# A nanobody against Mucilaginibacter shikimate kinase

The target is shikimate kinase from Mucilaginibacter, an enzyme of the pathway that makes aromatic amino acids. The sequence used may cover only part of the protein. The site combines a helical face with neighbouring strands and loops.

Target sequence: MKIFIIGFMGCGKTTWGRKLANHLGFEFMDLDHVFEAKAGMPITEYFTANGQDAFREMESSILKETDYPENVVVSTGGGLPCFFDNMTWMNANGQSLYIKLSPKTLAERLDKGKTTRPLF

Starting nanobody (VHH), 116 residues: QVQLVESGGGLVQPGGRLRLSCAASGFTSSPIIMQWYRQSPGTERELVAAILVKDGLADYGDSVKGRFTISRDNAKTTVYLEMNSLKPEDTATYYCSAYYNFRNYWGRGTQVTVSS

Predicted complex (target, then binder):
Amino acid sequence: MKIFIIGFMGCGKTTWGRKLANHLGFEFMDLDHVFEAKAGMPITEYFTANGQDAFREMESSILKETDYPENVVVSTGGGLPCFFDNMTWMNANGQSLYIKLSPKTLAERLDKGKTTRPLF
Amino acid sequence: QVQLVESGGGLVQPGGRLRLSCAASGFTSSPIIMQWYRQSPGTERELVAAILVKDGLADYGDSVKGRFTISRDNAKTTVYLEMNSLKPEDTATYYCSAYYNFRNYWGRGTQVTVSS
């Protein structure tokens, strides 16, 4: 069982994700950490050097190609559900859990340009 | 049948307090996460508070932090929202939601009106 945590923007996702994983007896995985390990650099640096399109392509590939444990809580990046078919993929390959913002609300913020910084 | 029933809404003056309840029935075990949302006419639903039911870990929307408290009963079938220092801006329909058996369930909502 994969449980994808969606809607976090900021530092709360690791605390909630780890506690949820502990209550379920599941492993915990942070896709931002997987990204940084694979890229060999912080996400902000990768984004600056390569731009949003490259970042979002690699983020989507990491989501879909990571070798997940059988039972895992997966923390997703703040913008991840809004790009490509990522939300559809997560619903087909696991369960989505919305904690702070819905995918619709995240997409509306991105489309309207209401954030002054990229969603990671 | 899973049901969530909100209660405790009403009319209150600014600076007042209310306690909302969300009674969960038809669940064979406690929901994992329970949340309060609110919606004013012409706006989108806004997260107010969330609780990890077994643990009691709580989080709040920025506009209510320090004024509202989410809690649960010992049986973990009822979740409360204590609302203090109420403002006209808190006027909304308040909805309870529960994450249970990997699905989200919603109540019908209860109206809170803060008016002088």
């Amino acid at each position: 069982m994969k449980i994808f945590i969606i809607g976090f923007m900021g530092c709360g996702k690791t605390t909630w994700g780890r506690k949820l994983a502990n209550h379920l007896g599941f492993e915990f995985m942070d896709l931002d950490h997987v990204f940084e390990a694979k890229a060999g650099m912080p996400i902000t640096e990768y984004f600056t050097a390569n731009g949003q399109d490259a970042f979002r392509e690699m983020e989507s590939s990491i989501l879909k190609e990571t070798d997940y444990p059988e039972n895992v809580v997966v923390s997703t990046g703040g913008g991840l559900p809004c790009f490509f078919d990522n939300m559809t993929w997560m619903n087909a390959n696991g369960q989505s859990l919305y904690i702070k913002l819905s995918p619709k609300t995240l997409a509306e913020r991105l489309d309207k340009g209401k954030t002054t910084r990229p969603l990671f | 049948q899973v049901q969530l029933v909100e209660s405790g809404g009403g009319l209150v003056q600014p600076g007042g307090r209310l306690r909302l309840s969300c009674a969960a029935s038809g669940f064979t075990s406690s929901p994992i996460i329970m949340q309060w949302y609110r919606q004013s006419p012409g706006t989108e639903r806004e997260l107010v508070a969330a609780i990890l039911v077994k643990d009691g870990l709580a989080d709040y929307g920025d506009s209510v932090k320090g004024r509202f408290t989410i809690s649960r009963d010992n049986a973990k079938t009822t979740v409360y929202l204590e609302m203090n220092s109420l403002k006209p801006e808190d006027t909304a329909t308040y909805y309870c939601s529960a994450y249970y058996n990997f699905r989200n369930y919603w109540g019908r909502g209860t109206q809170v009106t803060v008016s002088s």

All structures and binding outcomes here come from computer prediction, not from measurement. Residues are numbered sequentially along each chain, without an antibody numbering scheme. Every substitution is in the binder, and each candidate is built from and compared with the incumbent, the best design so far.

## CDR3 at the target's N-terminus

What does Phe102Ile do in CDR3? Predicted binding is reduced. The phenylalanine lies against target Met1 and Ile3, whereas the isoleucine candidate cannot be placed with confidence. Both residues are hydrophobic, so the ring's size or flat shape probably matters. The starting design remains the incumbent.

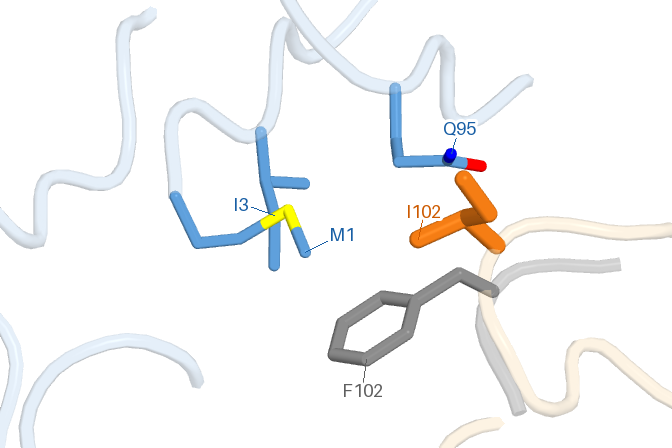
Phe102Ile is laid onto the earlier pose near target Met1, Ile3 and Gln95, with the old side chain gray, the new one orange and target residues blue. The close-ups each come from a single predicted structure, whose polar contacts are dashed; only those that persist from model to model count as bonds in the text.

## CDR2 and CDR1 along the helix

How do Lys54Arg and Asp59Glu fare together in CDR2? Predicted binding is improved, and this candidate becomes the incumbent. Lys54 rests against target His23, while Arg54 hydrogen-bonds to it. Glu59 keeps the aspartate's salt bridge to target Lys100 and its contact with Trp16, trading packing on Lys100 for packing on Phe8. Elsewhere, binder Asp55 gains packing against target Lys19, and binder Ala50 eases away from Trp16. Both substitutions preserve charge and extend reach, but neither can be credited alone.

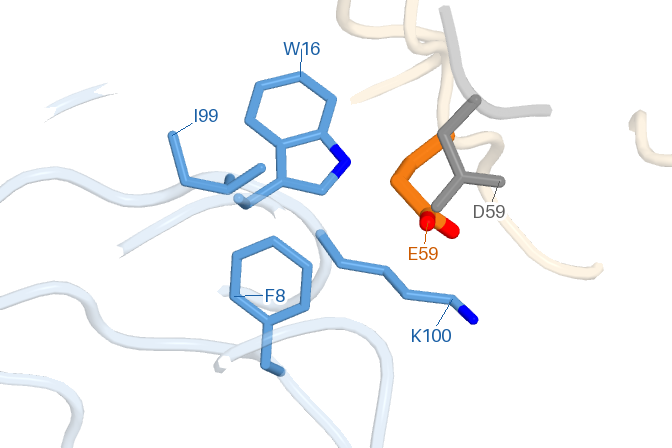
Asp59Glu is shown with target Phe8, Trp16, Ile99 and Lys100.

What happens with Ala50Trp in CDR2? The candidate is predicted to bind much worse and is set aside. Alanine only grazes target Trp16 and Ile99, which might suggest a gap to fill. Tryptophan, however, yields no reliable complex, probably because its indole is too large for the space.

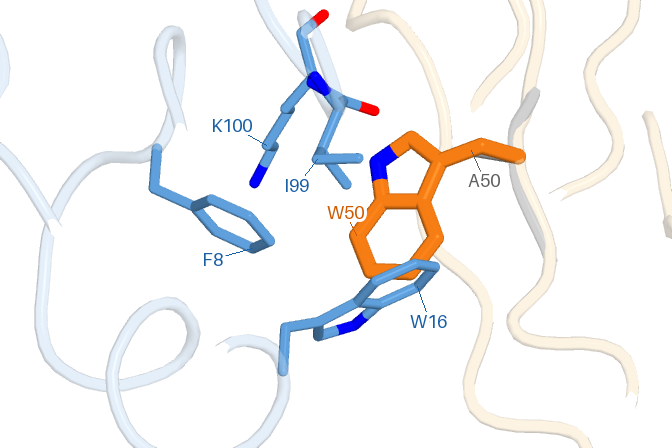
Ala50Trp is laid onto the earlier pose beside target Phe8, Trp16, Ile99 and Lys100.

And Leu57Ile, in the same loop? Predicted binding is sharply reduced, so leucine stays. Leu57 sits against target Trp16, and its isomer leaves the binding arrangement uncertain. Isoleucine branches closer to the backbone, which may spoil the fit against the indole.

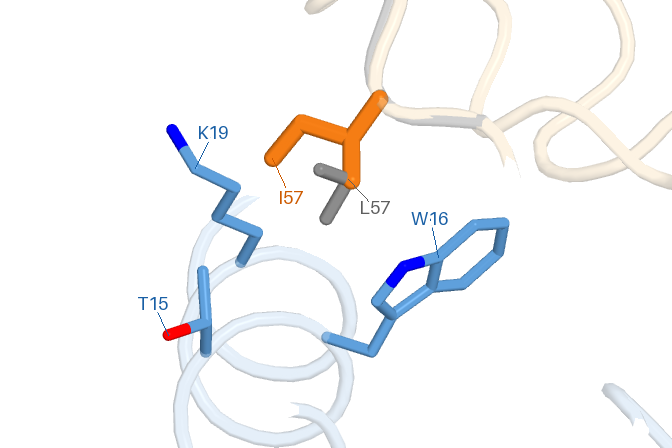
Leu57Ile is placed on the earlier pose near target Thr15, Trp16 and Lys19.

What follows from pairing Ile33Phe in CDR1 with Ile51Pro in CDR2? The pair is predicted to bind far worse and is dropped. Binder Ile33 presses on target Trp16 and Ile51 merely brushes it, but no dependable pose emerges once both change. Phenylalanine could crowd the indole, or proline could distort the backbone; this candidate cannot separate the two.

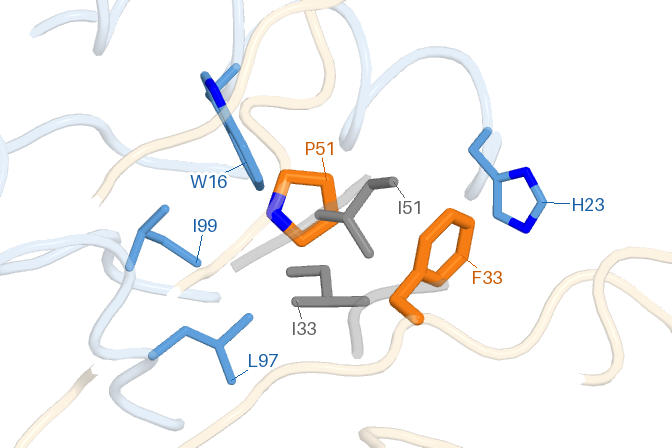
Ile33Phe and Ile51Pro are laid onto the earlier pose with target Trp16, His23, Leu97 and Ile99.

How does Leu57Val compare in CDR2? Predicted binding is greatly reduced, and the incumbent stands. Leucine's contact with target Trp16 gives way to an uncertain placement. Valine is shorter and, like isoleucine, branches at the beta carbon, suggesting that this position needs leucine's shape as well as its hydrophobicity.

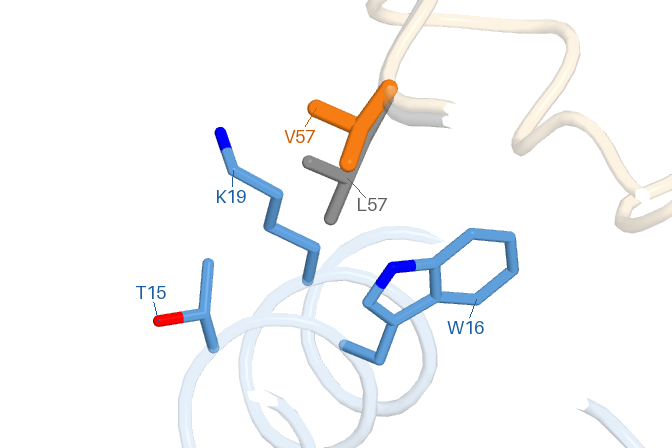
Leu57Val is set on the earlier pose beside target Thr15, Trp16 and Lys19.

What about Leu52Ile, also in CDR2? It is predicted to bind much worse and is not kept. Leu52 nestles against target Trp16 and Lys19, whose long hydrocarbon stem offers a nonpolar surface. The isoleucine candidate has no trustworthy pose, so branching may matter here too.

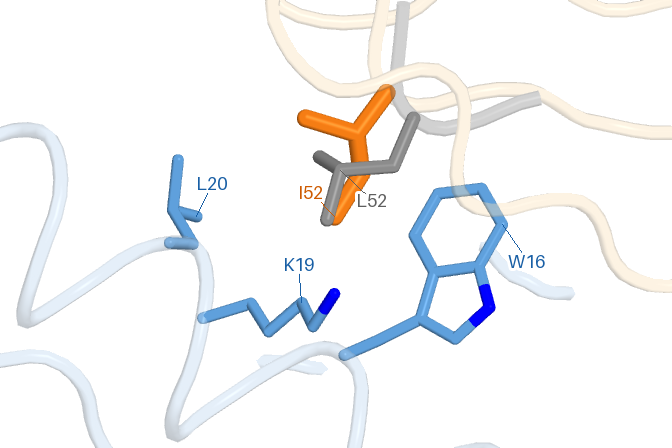
Leu52Ile is shown with target Trp16, Lys19 and Leu20.

What is the effect of Ala58Phe in CDR2? Predicted binding is essentially unchanged, and the incumbent keeps its alanine. Either residue makes only glancing contact with target Trp16. The side chain probably points away from the interface, where extra bulk makes little difference.

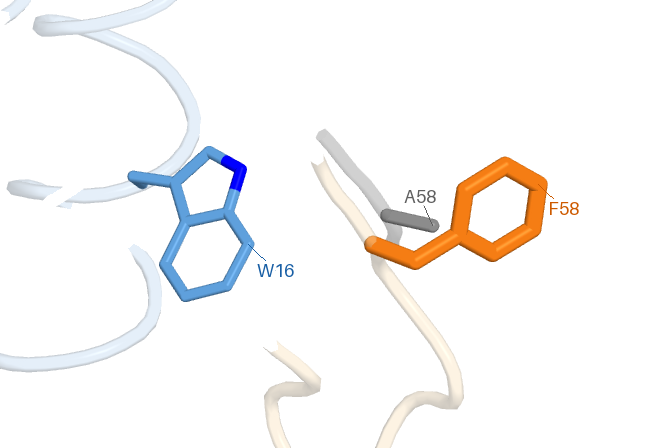
Ala58Phe is shown beside target Trp16.

## CDR3 and the hydrophobic patch

How does Phe102Val behave in CDR3? Predicted binding is greatly reduced, and phenylalanine is retained. In the current incumbent, the ring touches target Met1, Ile3, Leu24 and Phe26, and the residue's backbone hydrogen-bonds to Gln95. Valine produces no convincing complex, plausibly because it covers too little of this patch.

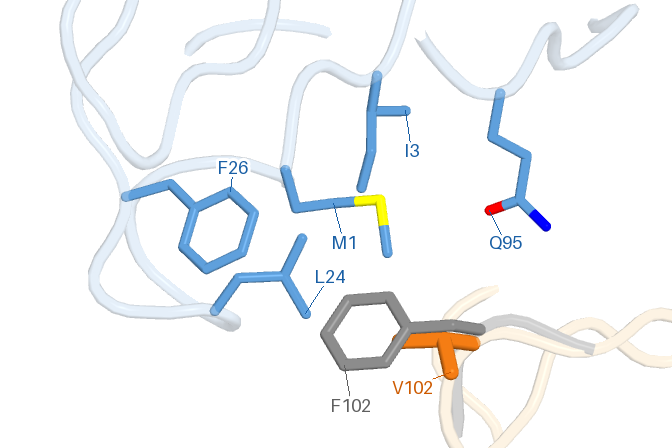
Phe102Val is laid onto the earlier pose among target Met1, Ile3, Leu24, Phe26 and Gln95.

And Phe102Met? This candidate is predicted to bind far worse and is discarded. Methionine is long, flexible and nonpolar, yet no secure pose replaces the one with the ring on that patch. With isoleucine and valine also losing, a broad aromatic face appears to be what fits.

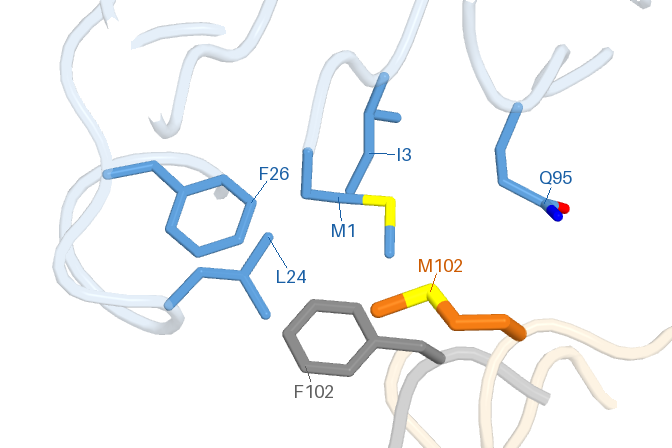
Phe102Met is shown with target Met1, Ile3, Leu24, Phe26 and Gln95.

## CDR2 around target Trp16, Lys19 and His23

What does Ala50Gln bring? Predicted binding is sharply reduced, so alanine stays. Its light contact with target Trp16 and Ile99 is exchanged for an unresolved binding mode. Glutamine and tryptophan differ in chemistry but both far exceed alanine in size, which points to limited room.

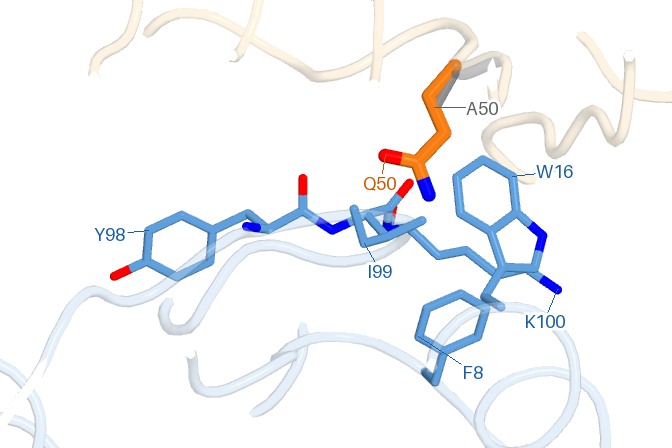
Ala50Gln is placed on the earlier pose near target Phe8, Trp16, Tyr98, Ile99 and Lys100.

How does Asp55Ile turn out? It is predicted to bind much worse and is not adopted. Binder Asp55 leans on target Lys19 and forms a salt bridge with it. Isoleucine cannot pair with that charge, which may contribute to the lack of a reliable pose.

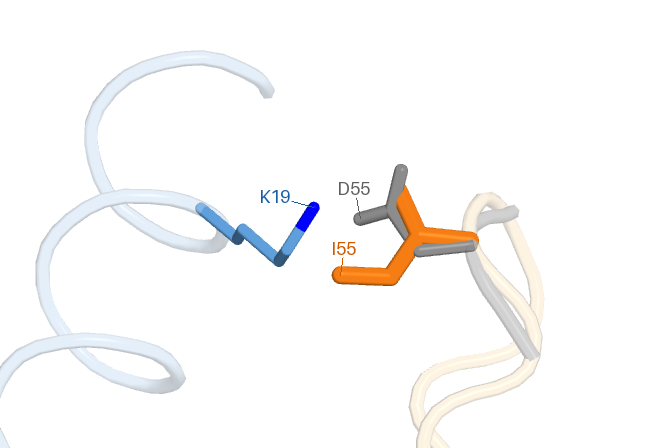
Asp55Ile is laid onto the earlier pose beside target Lys19.

What about Asp55Glu at the same position? Predicted binding is again greatly reduced, and aspartate remains. Glutamate could in principle keep the bridge to target Lys19, yet its complex is also uncertain. Charge alone is therefore not the explanation: aspartate's short reach, or its suitability for a tight turn, may be needed.

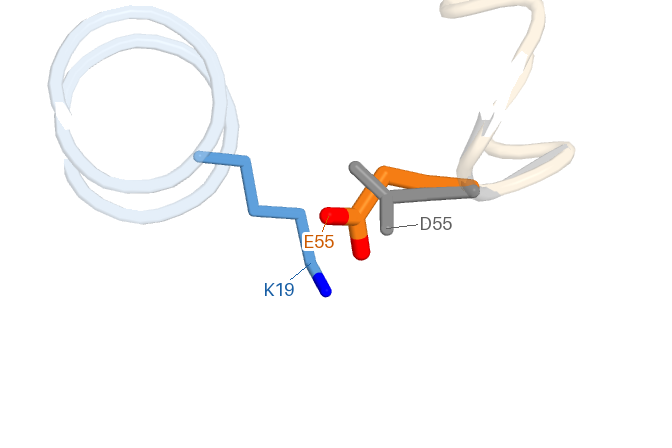
Asp55Glu is set on the earlier pose next to target Lys19.

Where does Arg54Tyr lead? The candidate is predicted to bind far worse, leaving the incumbent in place. Arg54 hydrogen-bonds to target His23, while tyrosine gives no well-defined complex. Lysine and arginine both support a pose, so a flexible, positive side chain may suit this spot better than a rigid ring.

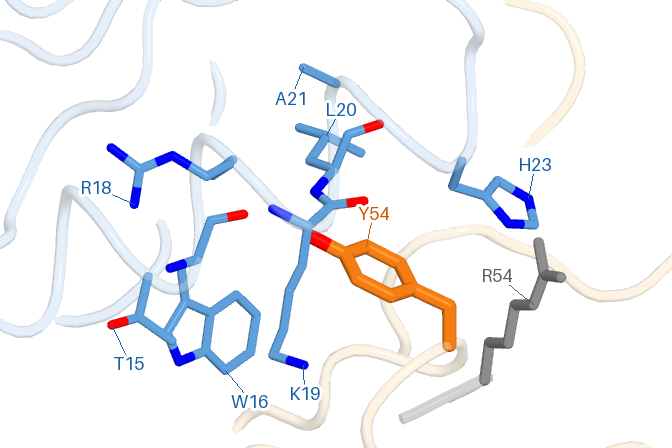
Arg54Tyr is laid onto the earlier pose near target Trp16, Lys19, Leu20 and His23.

## Between the target's helix and strands

What does Tyr99Trp do in CDR3? Predicted binding is improved, making this the new incumbent. Tyrosine packs against target Gln95 and Leu97 and hydrogen-bonds to Gln95. Tryptophan keeps these interactions and also reaches Ile3 and Leu24. Binder Ile33 additionally meets target Leu20, and binder Glu59 meets target Ile99. The larger ring probably covers more nonpolar surface while still offering a hydrogen-bond donor.

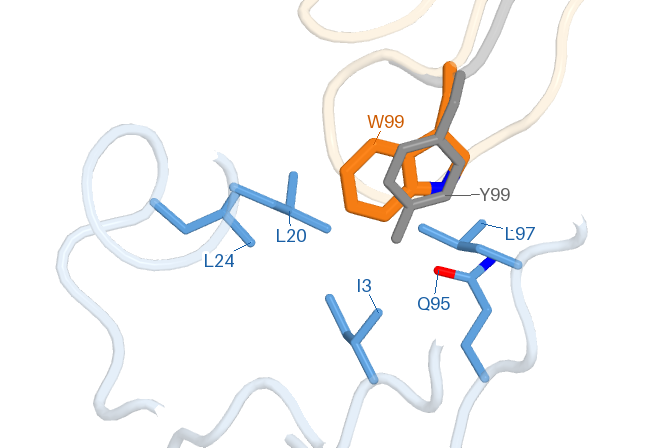
Tyr99Trp is shown with target Ile3, Leu20, Leu24, Gln95 and Leu97.

How does Ala50Ser fare in CDR2? The candidate is predicted to bind better and takes over as incumbent. With binder Trp99 present, Ala50 already sits against target Trp16 and Ile99. Serine preserves both contacts and adds a hydrogen bond to the backbone of that isoleucine. It seems small enough to fit where glutamine and tryptophan do not.

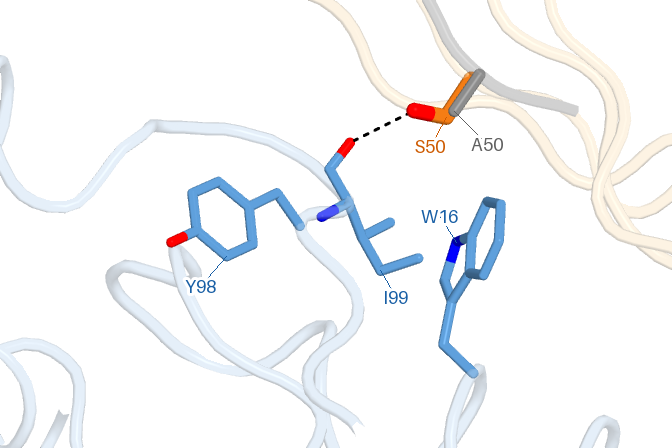
Ala50Ser is shown with target Trp16, Tyr98 and Ile99.

What comes of Gln35Glu in CDR1 combined with Leu57Tyr in CDR2? Predicted binding is greatly reduced, and neither is carried forward. Binder Gln35 hydrogen-bonds to the backbone of target Tyr98, and binder Leu57 lies on Trp16 and Lys19. The changed design cannot be positioned reliably. Glutamate lacks the amide's donor and adds charge, while tyrosine may not fit leucine's space; either could be responsible.

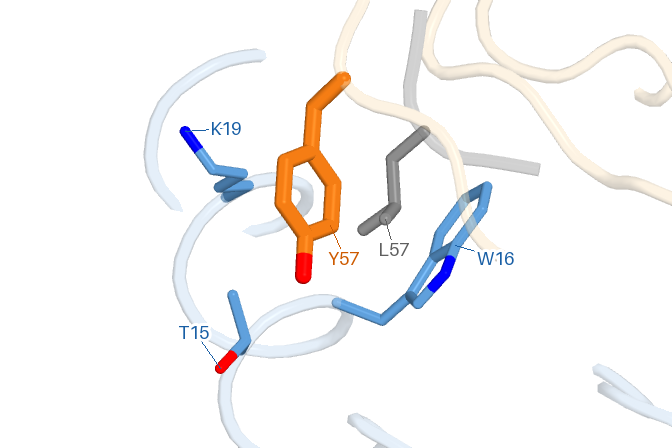
Leu57Tyr is laid onto the earlier pose beside target Thr15, Trp16 and Lys19.

## What this target wants from a binder

The best design carries Ala50Ser, Lys54Arg, Asp59Glu and Tyr99Trp. It is predicted to bind far better than the start, although its modelled interface is only moderately confident.

Final sequence: QVQLVESGGGLVQPGGRLRLSCAASGFTSSPIIMQWYRQSPGTERELVASILVRDGLAEYGDSVKGRFTISRDNAKTTVYLEMNSLKPEDTATYYCSAWYNFRNYWGRGTQVTVSS

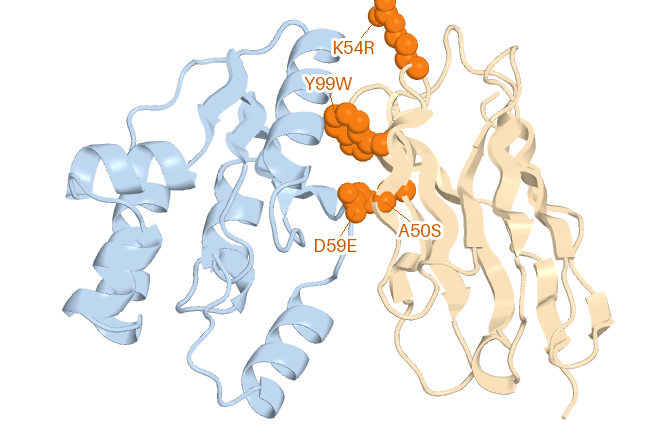
The whole final complex shows the target in pale blue, the binder in pale orange and side chains that differ from the start as orange spheres.

The predictions favor two closely fitted hydrophobic regions. In CDR3, aromatic Trp99 and Phe102 together cover target Met1, Ile3, Leu24, Phe26 and Leu97, and both hydrogen-bond to Gln95. Around target Trp16, the binder uses Ile33, Leu52 and Leu57, with small, polar Ser50 reaching the target backbone.

At the polar edge, the predictions favor binder Asp55 beside target Lys19 and His23, along with Arg54 and Glu59, which are tested only as a pair. In the final model, Arg54 packs on target His23, and Glu59 on target Phe8, Trp16 and Ile99. Framework Glu44 and Asp62 form salt bridges with target Lys104 and Arg109, respectively, while binder Lys65 sits near the like charge of target Lys100. None of these framework positions is varied.

The predictions argue against aliphatic replacements at binder position 102, large side chains at 50, beta-branched ones at 52 and 57, tyrosine at 54, and isoleucine or even glutamate at 55. They favor added bulk where it reaches uncovered hydrophobic surface, and an exact match of shape where the fit is already close.